Our target was a bacterial DNA-binding protein of the MmcQ/YjbR family: MNAEDFRRIALGMADAAEGAHMGHPDFRVNGRIFATIHPDHQFGMVKLTPDQQERFVREHRATFAPEKGAWGRQGCTSVRLETADEDTLGEAMTLAWQNTATTRAAGRPRVKAARATRSSRKR

Our starting binder was an antibody Fv, numbered here sequentially along each chain: VH: QITLKESGPTLVKPTQTLTLTCTFSGFFQGDFLMKASWIRQPPGKALEWLASIYSYDKKYYNPSLKSRLTVTKDTSKNQVVLTMTNMDPVDTATYYCARIYKNRLDYWGQGTLVTVSS VL: DIQMTQSPSSLSTSVGDRVTITCRASQDISNKLAWYQQKPGKAPKLLIYDASSLQSGVASRFSGSGSGTDFTFTISSLQPEDVATYFCQQYYSWPYTFGQGTKLEIK

The two are predicted to dock like this:
């Protein structure tokens, strides 16, 4: 697949928005990046957990690898677009989206309409 | 974990149109993960593939039934819908939806028995 | 249409025995063959894909082999919970087609 295919999958996620980070496309939910396209358009990046990254790297060695440095150790995972398939990338993208969309949920009350403090829900 | 569930009428009369809905729930997002096949199984008989719907509304139909089948997708409701026209008693079967993953059917709904009789 | 022919149509054997089921395609389907298990009143469950690859979460006693037109499904040591009907399916070309099934019982 190619960068346009990656873009379509990322933007297919609920409430996903496209932006730019350091001059190349990024994909965000609730203002936070869950995926990017590398400037060379040969690789993408998805924000997995370290455990999810280990599984994808083990199961799909030709396609998934940790990003370099601290980003990779935290779970940011490169995706070789040439070898990626829609189903495997879709699964990885869903996890990245879910990890990012729910980051505020840990230890916090659920957002509810009855409180209706719109400004406090924006970041 | 993805879960699929079929819903719709269990009894239809001959000549009526059957509409079945497959609802996706659990761990999925977006059009590209709502790839599904409809398969039926007459009592005591082999499975028969009816239709598949892929990403970007790409559709495939069993040629022997193509004039009677329509498959559609509503991503806002997480639903895939099968319509089958001009039902006949020979169409009595359990109807399944199943997720397509790398062209294989890895998750199936529980199925719904549809009886076609006067 | 590609016809899938299973053999045998039924089989009765003992716990611990090795079970072998064959599936023949009417034309070359490469390795695009899946095996499903269906228990009475239940939906099919995917066991094997691409002829020999084990689906995640499936017990290692299940295996598959073959390519082209001749395929084999094996249970290395039959367990009581393996009583079911087993189906092969080709996904090489449209329309996708299923074998007629093999009913497996325990003596």

The site lay mostly on the target's helices. It offered an acidic cluster, D85, E86, D87 and E91, beside a less polar surface formed by I9, M13, G90 and T94, and the antibody met it with its heavy-chain loops. Every structure and outcome you will hear about was computed by a predictive model, and none was measured.

We began with two heavy-chain replacements, L33→Y and Y56→F. L33, in CDR-H1, rested against target G90, and Y56, in CDR-H2, against target R8. The call for this pair: predicted binding was about flat, so the starting design stayed. Y33 made a hydrogen bond to target T94 in place of the G90 contact, perhaps an even trade, while F56 still reached R8 without a hydroxyl.

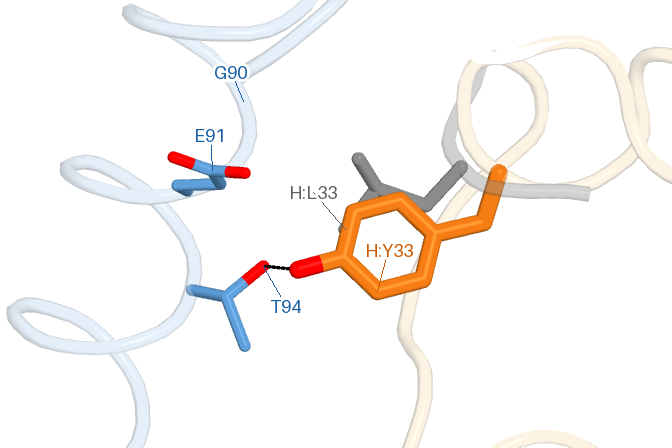
Heavy-chain L33→Y near target G90, E91 and T94, with the old side chain gray, the new one orange and target residues blue. Each close-up shows one of several predicted models, with close polar atoms joined by dashes; only those that persist from model to model count as bonds in the text.

Next came light-chain S52→T, in CDR-L2, where the serine had no stable contact with the target. Applied to this binder, it was predicted to be roughly neutral, and it was not kept. The threonine found no partner either, although the pose shifted and heavy-chain L33 left target G90.

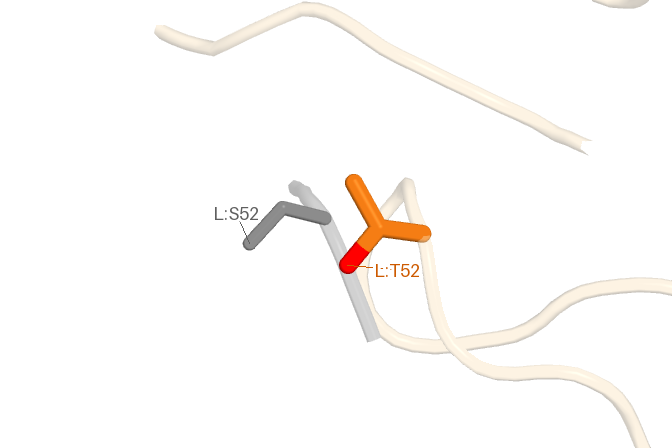
Light-chain S52→T, with no target residue close enough to draw.

The third step paired heavy-chain L33→Q with K35→R. L33 lay on target G90, and K35, also in CDR-H1, formed a salt bridge with target D87. This variant was predicted to be a far weaker binder than the best design so far. The model could not place it reliably, so we had no new contacts to read. Arginine kept the charge but changed its shape, and glutamine made a hydrophobic position polar; either could have mattered.

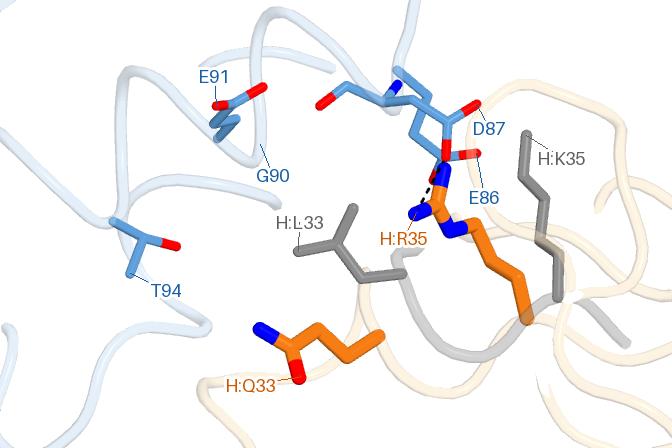
Heavy-chain L33→Q and K35→R near target E86, D87, G90, E91 and T94.

Then heavy-chain K35→N came alone, changing the partner of target D87. Here the call was that modelled binding fell sharply, and no dependable pose emerged. Asparagine is short and neutral, so the likely cost was a positive charge able to reach the acidic cluster.

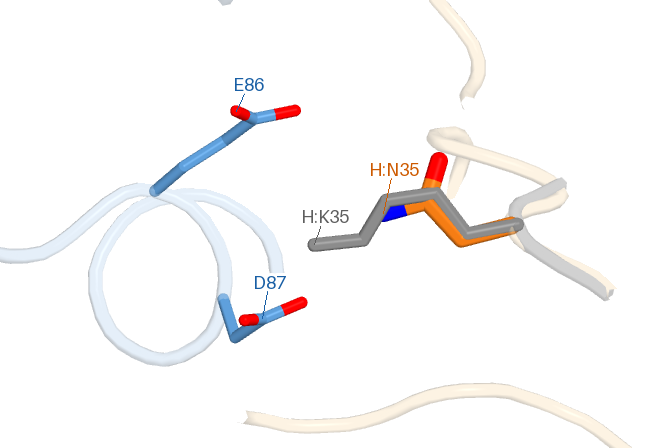
Heavy-chain K35→N, overlaid on the earlier pose beside target E86 and D87.

The following step combined heavy-chain K35→H and K102→R. K35 paired with target D87. K102, in CDR-H3, formed a salt bridge with target D85, a hydrogen bond to T88, and both packing and a backbone hydrogen bond with D87. Together, the replacements were predicted to be severely detrimental to binding, and the pose was uncertain. Histidine is shorter than lysine and mostly uncharged, which might have been enough, so we could not judge R102 separately.

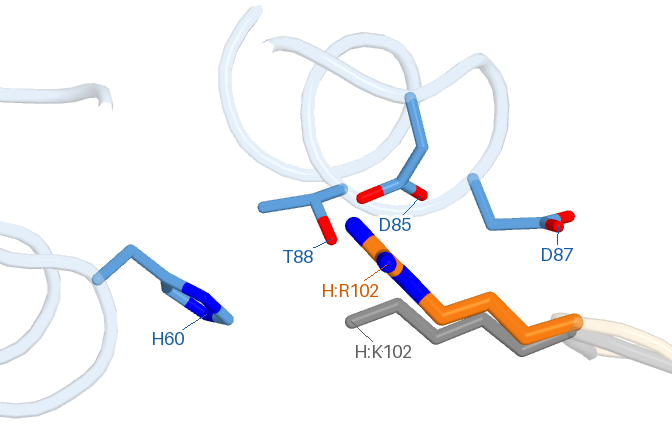
Heavy-chain K102→R, overlaid on the earlier pose beside target H60, D85, D87 and T88.

Over in CDR-H2, heavy-chain S55→D replaced a serine that hydrogen-bonded to target E86. The variant came out as a much weaker predicted binder, with no trustworthy pose. Aspartate probably removed a hydrogen-bond donor and set one negative charge against another.

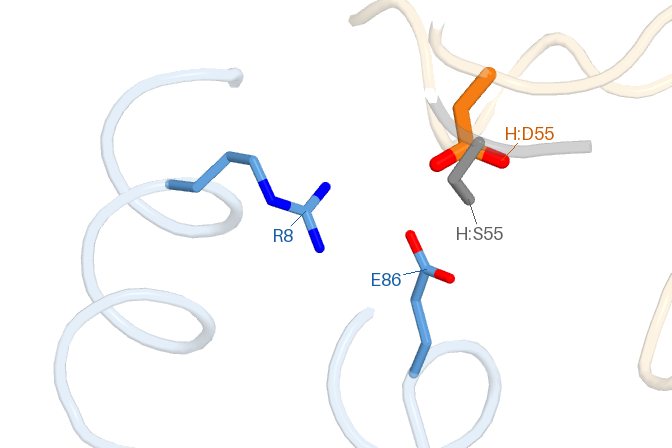
Heavy-chain S55→D near target R8 and E86.

Still on the starting design, we came to heavy-chain G30→L with Y56→F. G30, in CDR-H1, only grazed target G12, while Y56 leaned on target R8. The call: predicted binding went up, and this became the best design so far.

L30 now packed against target M13 and G90, and F56 stayed on R8. In the shifted pose, heavy-chain K102 moved its packing from target D87 to D85, while heavy-chain F32 and L33 lost target E86 and G90, respectively. Leucine plausibly covered a nonpolar patch that glycine had left open, but the two replacements arrived together and shared the credit.

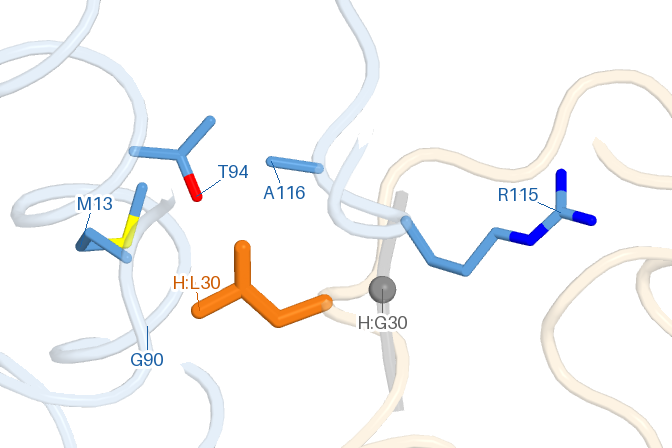
Heavy-chain G30→L in the new pose, with target M13, G90, T94, R115 and A116.

With both carried forward, the next step made heavy-chain D31→L and F56→Y. D31, in CDR-H1, had no regular target partner, and F56 touched target R8. Applied to this binder, the pair was predicted to harm binding and was dropped. L31 made no stable contact and Y56 kept R8. The pose moved, bringing heavy-chain F27 onto target T94 and L95 and ending heavy-chain K102's packing against target D85. Neither replacement could be singled out.

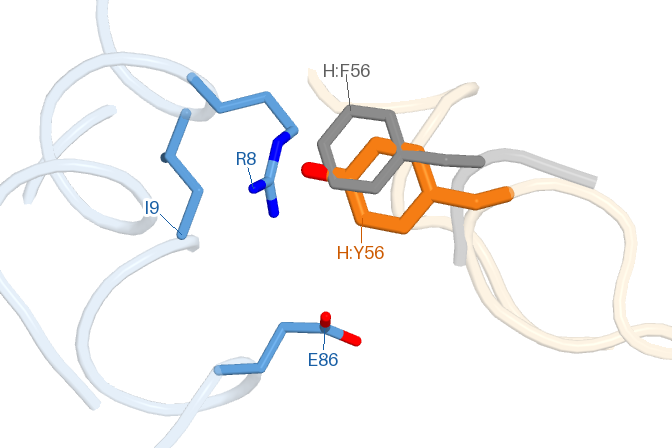
Heavy-chain F56→Y near target R8, I9 and E86.

Light-chain S52→T then returned, with the serine still lacking a target partner. In predicted binding, this variant was hardly different from the best design so far. The threonine did not engage the target either, and serine stayed.

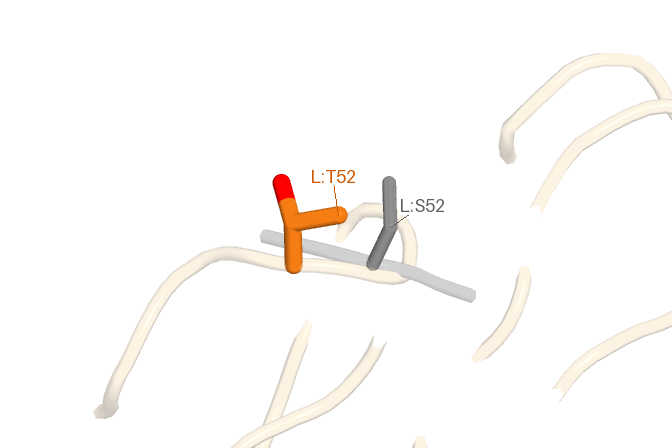
Light-chain S52→T, without any target residue in drawing range.

Heavy-chain G26→E changed a CDR-H1 glycine that made no lasting contact with the target. The model's call was that binding rose, and E26 joined the best design so far. The pose shifted, but the glutamate made no lasting contact either, so the contacts left this gain unexplained.

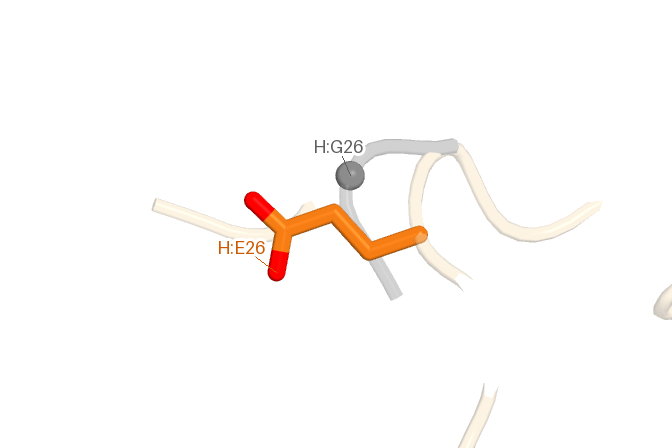
Heavy-chain G26→E in the new pose, with no target residue near enough to show.

Next was heavy-chain F56→H, at a ring that by now lay against target R8 and I9. It was predicted to be about neutral for binding, and F56 stayed. Histidine had no firm contact, and the binder resettled. Heavy-chain F32 left target G12, and heavy-chain L33 and K35 lost their packing and salt bridge with target E86. Meanwhile, heavy-chain Q29 reached target M13 and W97 and hydrogen-bonded to the A14 backbone. Those gains may have offset the losses.

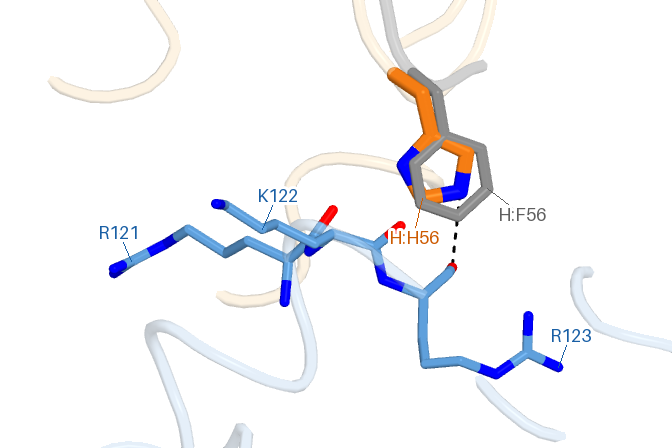
Heavy-chain F56→H in the new pose, with target R121, K122 and R123.

Heavy-chain S55→Y revisited the hydrogen bond to target E86. This variant was expected to bind far more weakly than the best design so far, and it could not be placed with confidence. Tyrosine has a hydroxyl too, but at the end of a bulky ring. Taken with the aspartate result, that suggested a need for a small, neutral donor.

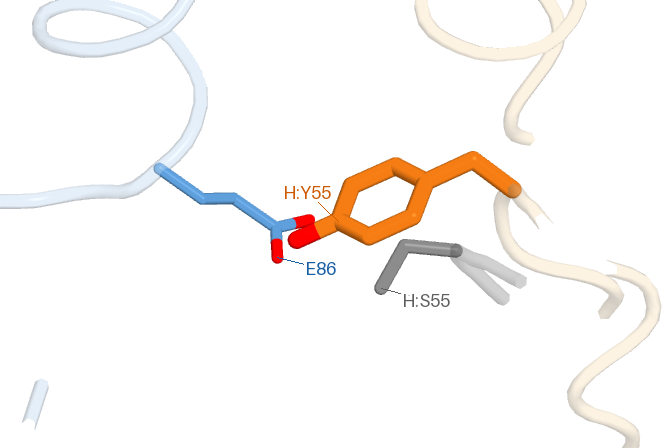
Heavy-chain S55→Y, overlaid on the earlier pose beside target E86.

Then came heavy-chain F27→Q, in CDR-H1. The phenylalanine had touched target T94 and Q98 at the start, but now had no consistent partner. The call: computed binding dropped steeply. The pose moved and glutamine found no partner either, so direct contacts offered no explanation. Possibly the ring had supported the shape of the loop.

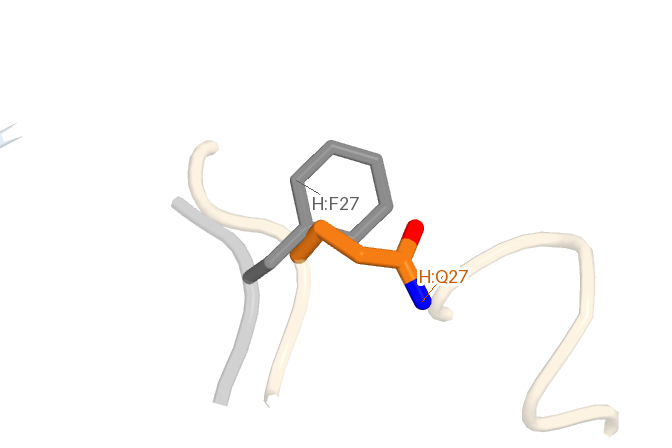
Heavy-chain F27→Q in the new pose, with no target residue close enough to draw.

Heavy-chain Y54→M replaced a CDR-H2 tyrosine that just brushed target E86. Applied to this binder, it was predicted to benefit binding, giving a new best design so far. Methionine had no stable target contact in the shifted pose. A slimmer, flexible side chain may have let its neighbours settle, though the contacts did not establish that.

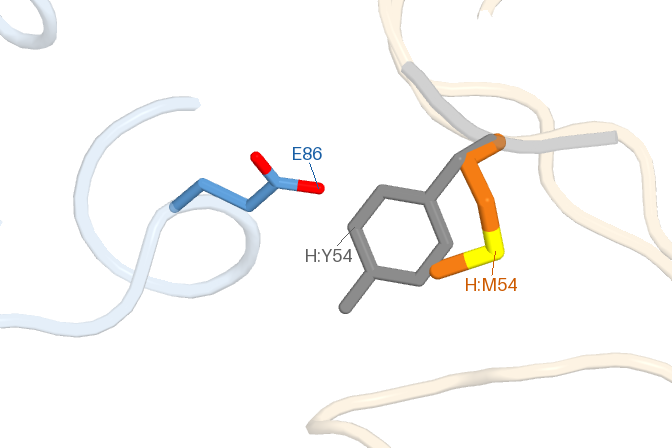
Heavy-chain Y54→M near target E86.

With M54 in place, heavy-chain L30→F changed the leucine lying on target M13 and G90. The variant was a weaker predicted binder, so leucine stayed. F30 kept M13 but touched T94 instead of G90, and as the pose shifted, heavy-chain K102 gained packing against target D87. The rigid ring probably fitted less well against the shallow surface at G90.

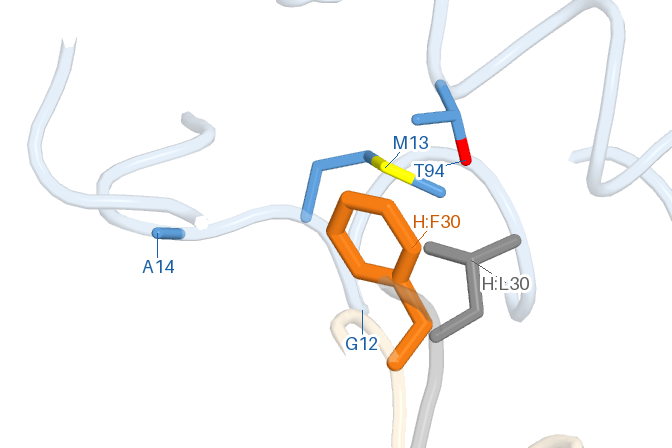
Heavy-chain L30→F in the new pose, with target G12, M13, A14 and T94.

Light-chain S52→T came up again, at a serine still making no steady contact. The call was that predicted binding stayed about level, and it was not carried forward. Although the pose moved, threonine again had no target partner.

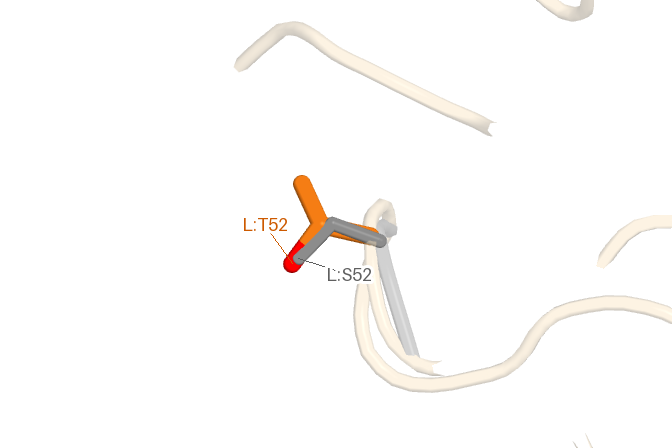
Light-chain S52→T in the new pose, with no target residue in range.

Heavy-chain D31→K reversed the charge of an aspartate with no firm hold on the target. It was predicted to be detrimental to binding. Lysine made no stable contact either, leaving the cause unclear. Since the variant carrying leucine here also lost ground, aspartate may have helped through loop shape or longer-range electrostatics.

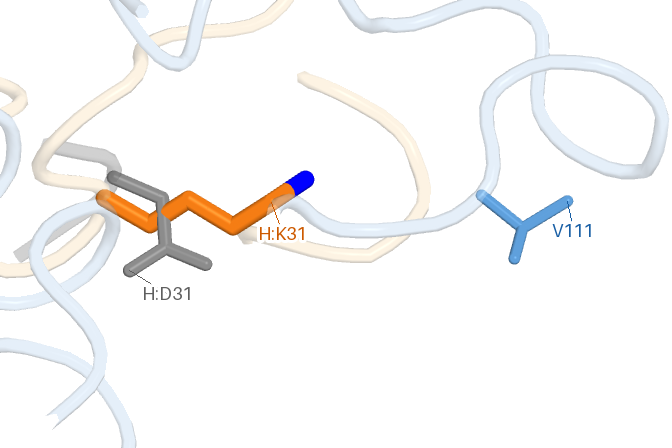
Heavy-chain D31→K near target V111.

The best design overall carried heavy-chain G26→E, G30→L, Y54→M and Y56→F: VH: QITLKESGPTLVKPTQTLTLTCTFSEFFQLDFLMKASWIRQPPGKALEWLASIMSFDKKYYNPSLKSRLTVTKDTSKNQVVLTMTNMDPVDTATYYCARIYKNRLDYWGQGTLVTVSS VL: DIQMTQSPSSLSTSVGDRVTITCRASQDISNKLAWYQQKPGKAPKLLIYDASSLQSGVASRFSGSGSGTDFTFTISSLQPEDVATYFCQQYYSWPYTFGQGTKLEIK

It was predicted to bind far better than the start, with moderate confidence in the modelled interface.

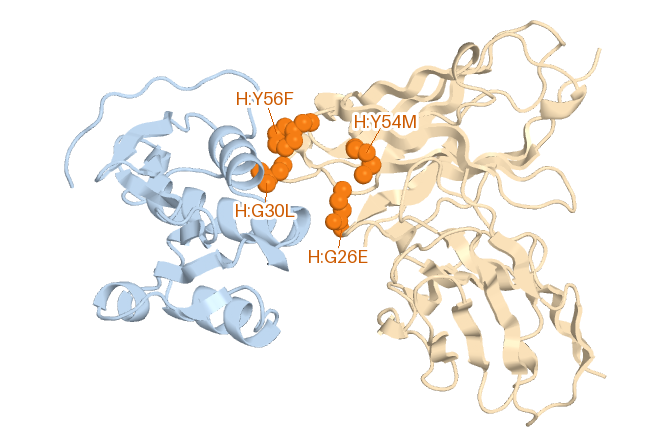
The whole final complex, with the target pale blue, the binder pale orange and side chains that differ from the start as orange spheres.

So what did this target want? At its acidic cluster, the predictions favored positive charge and well-placed hydrogen-bond donors. Heavy-chain K35 bridged target E86 and D87, and the small heavy-chain S55 bonded to E86. Heavy-chain Y101 lay on target D87 and bonded to E91, while heavy-chain K102 kept a backbone hydrogen bond with D87.

Next door, the predictions favored hydrophobic side chains of suitable size: leucine over phenylalanine at heavy-chain 30, against target M13 and G90. Heavy-chain F32 covered target I9 and G12, and heavy-chain F56 covered target R8 and I9, although histidine was tolerated there.

Outside the direct contacts, they favored heavy-chain E26, F27, D31 and M54. The things to avoid, by these predictions, were giving up lysine at heavy-chain 35, putting an acid or a bulky ring at heavy-chain 55, and assuming that a loop residue without a target contact was free to change.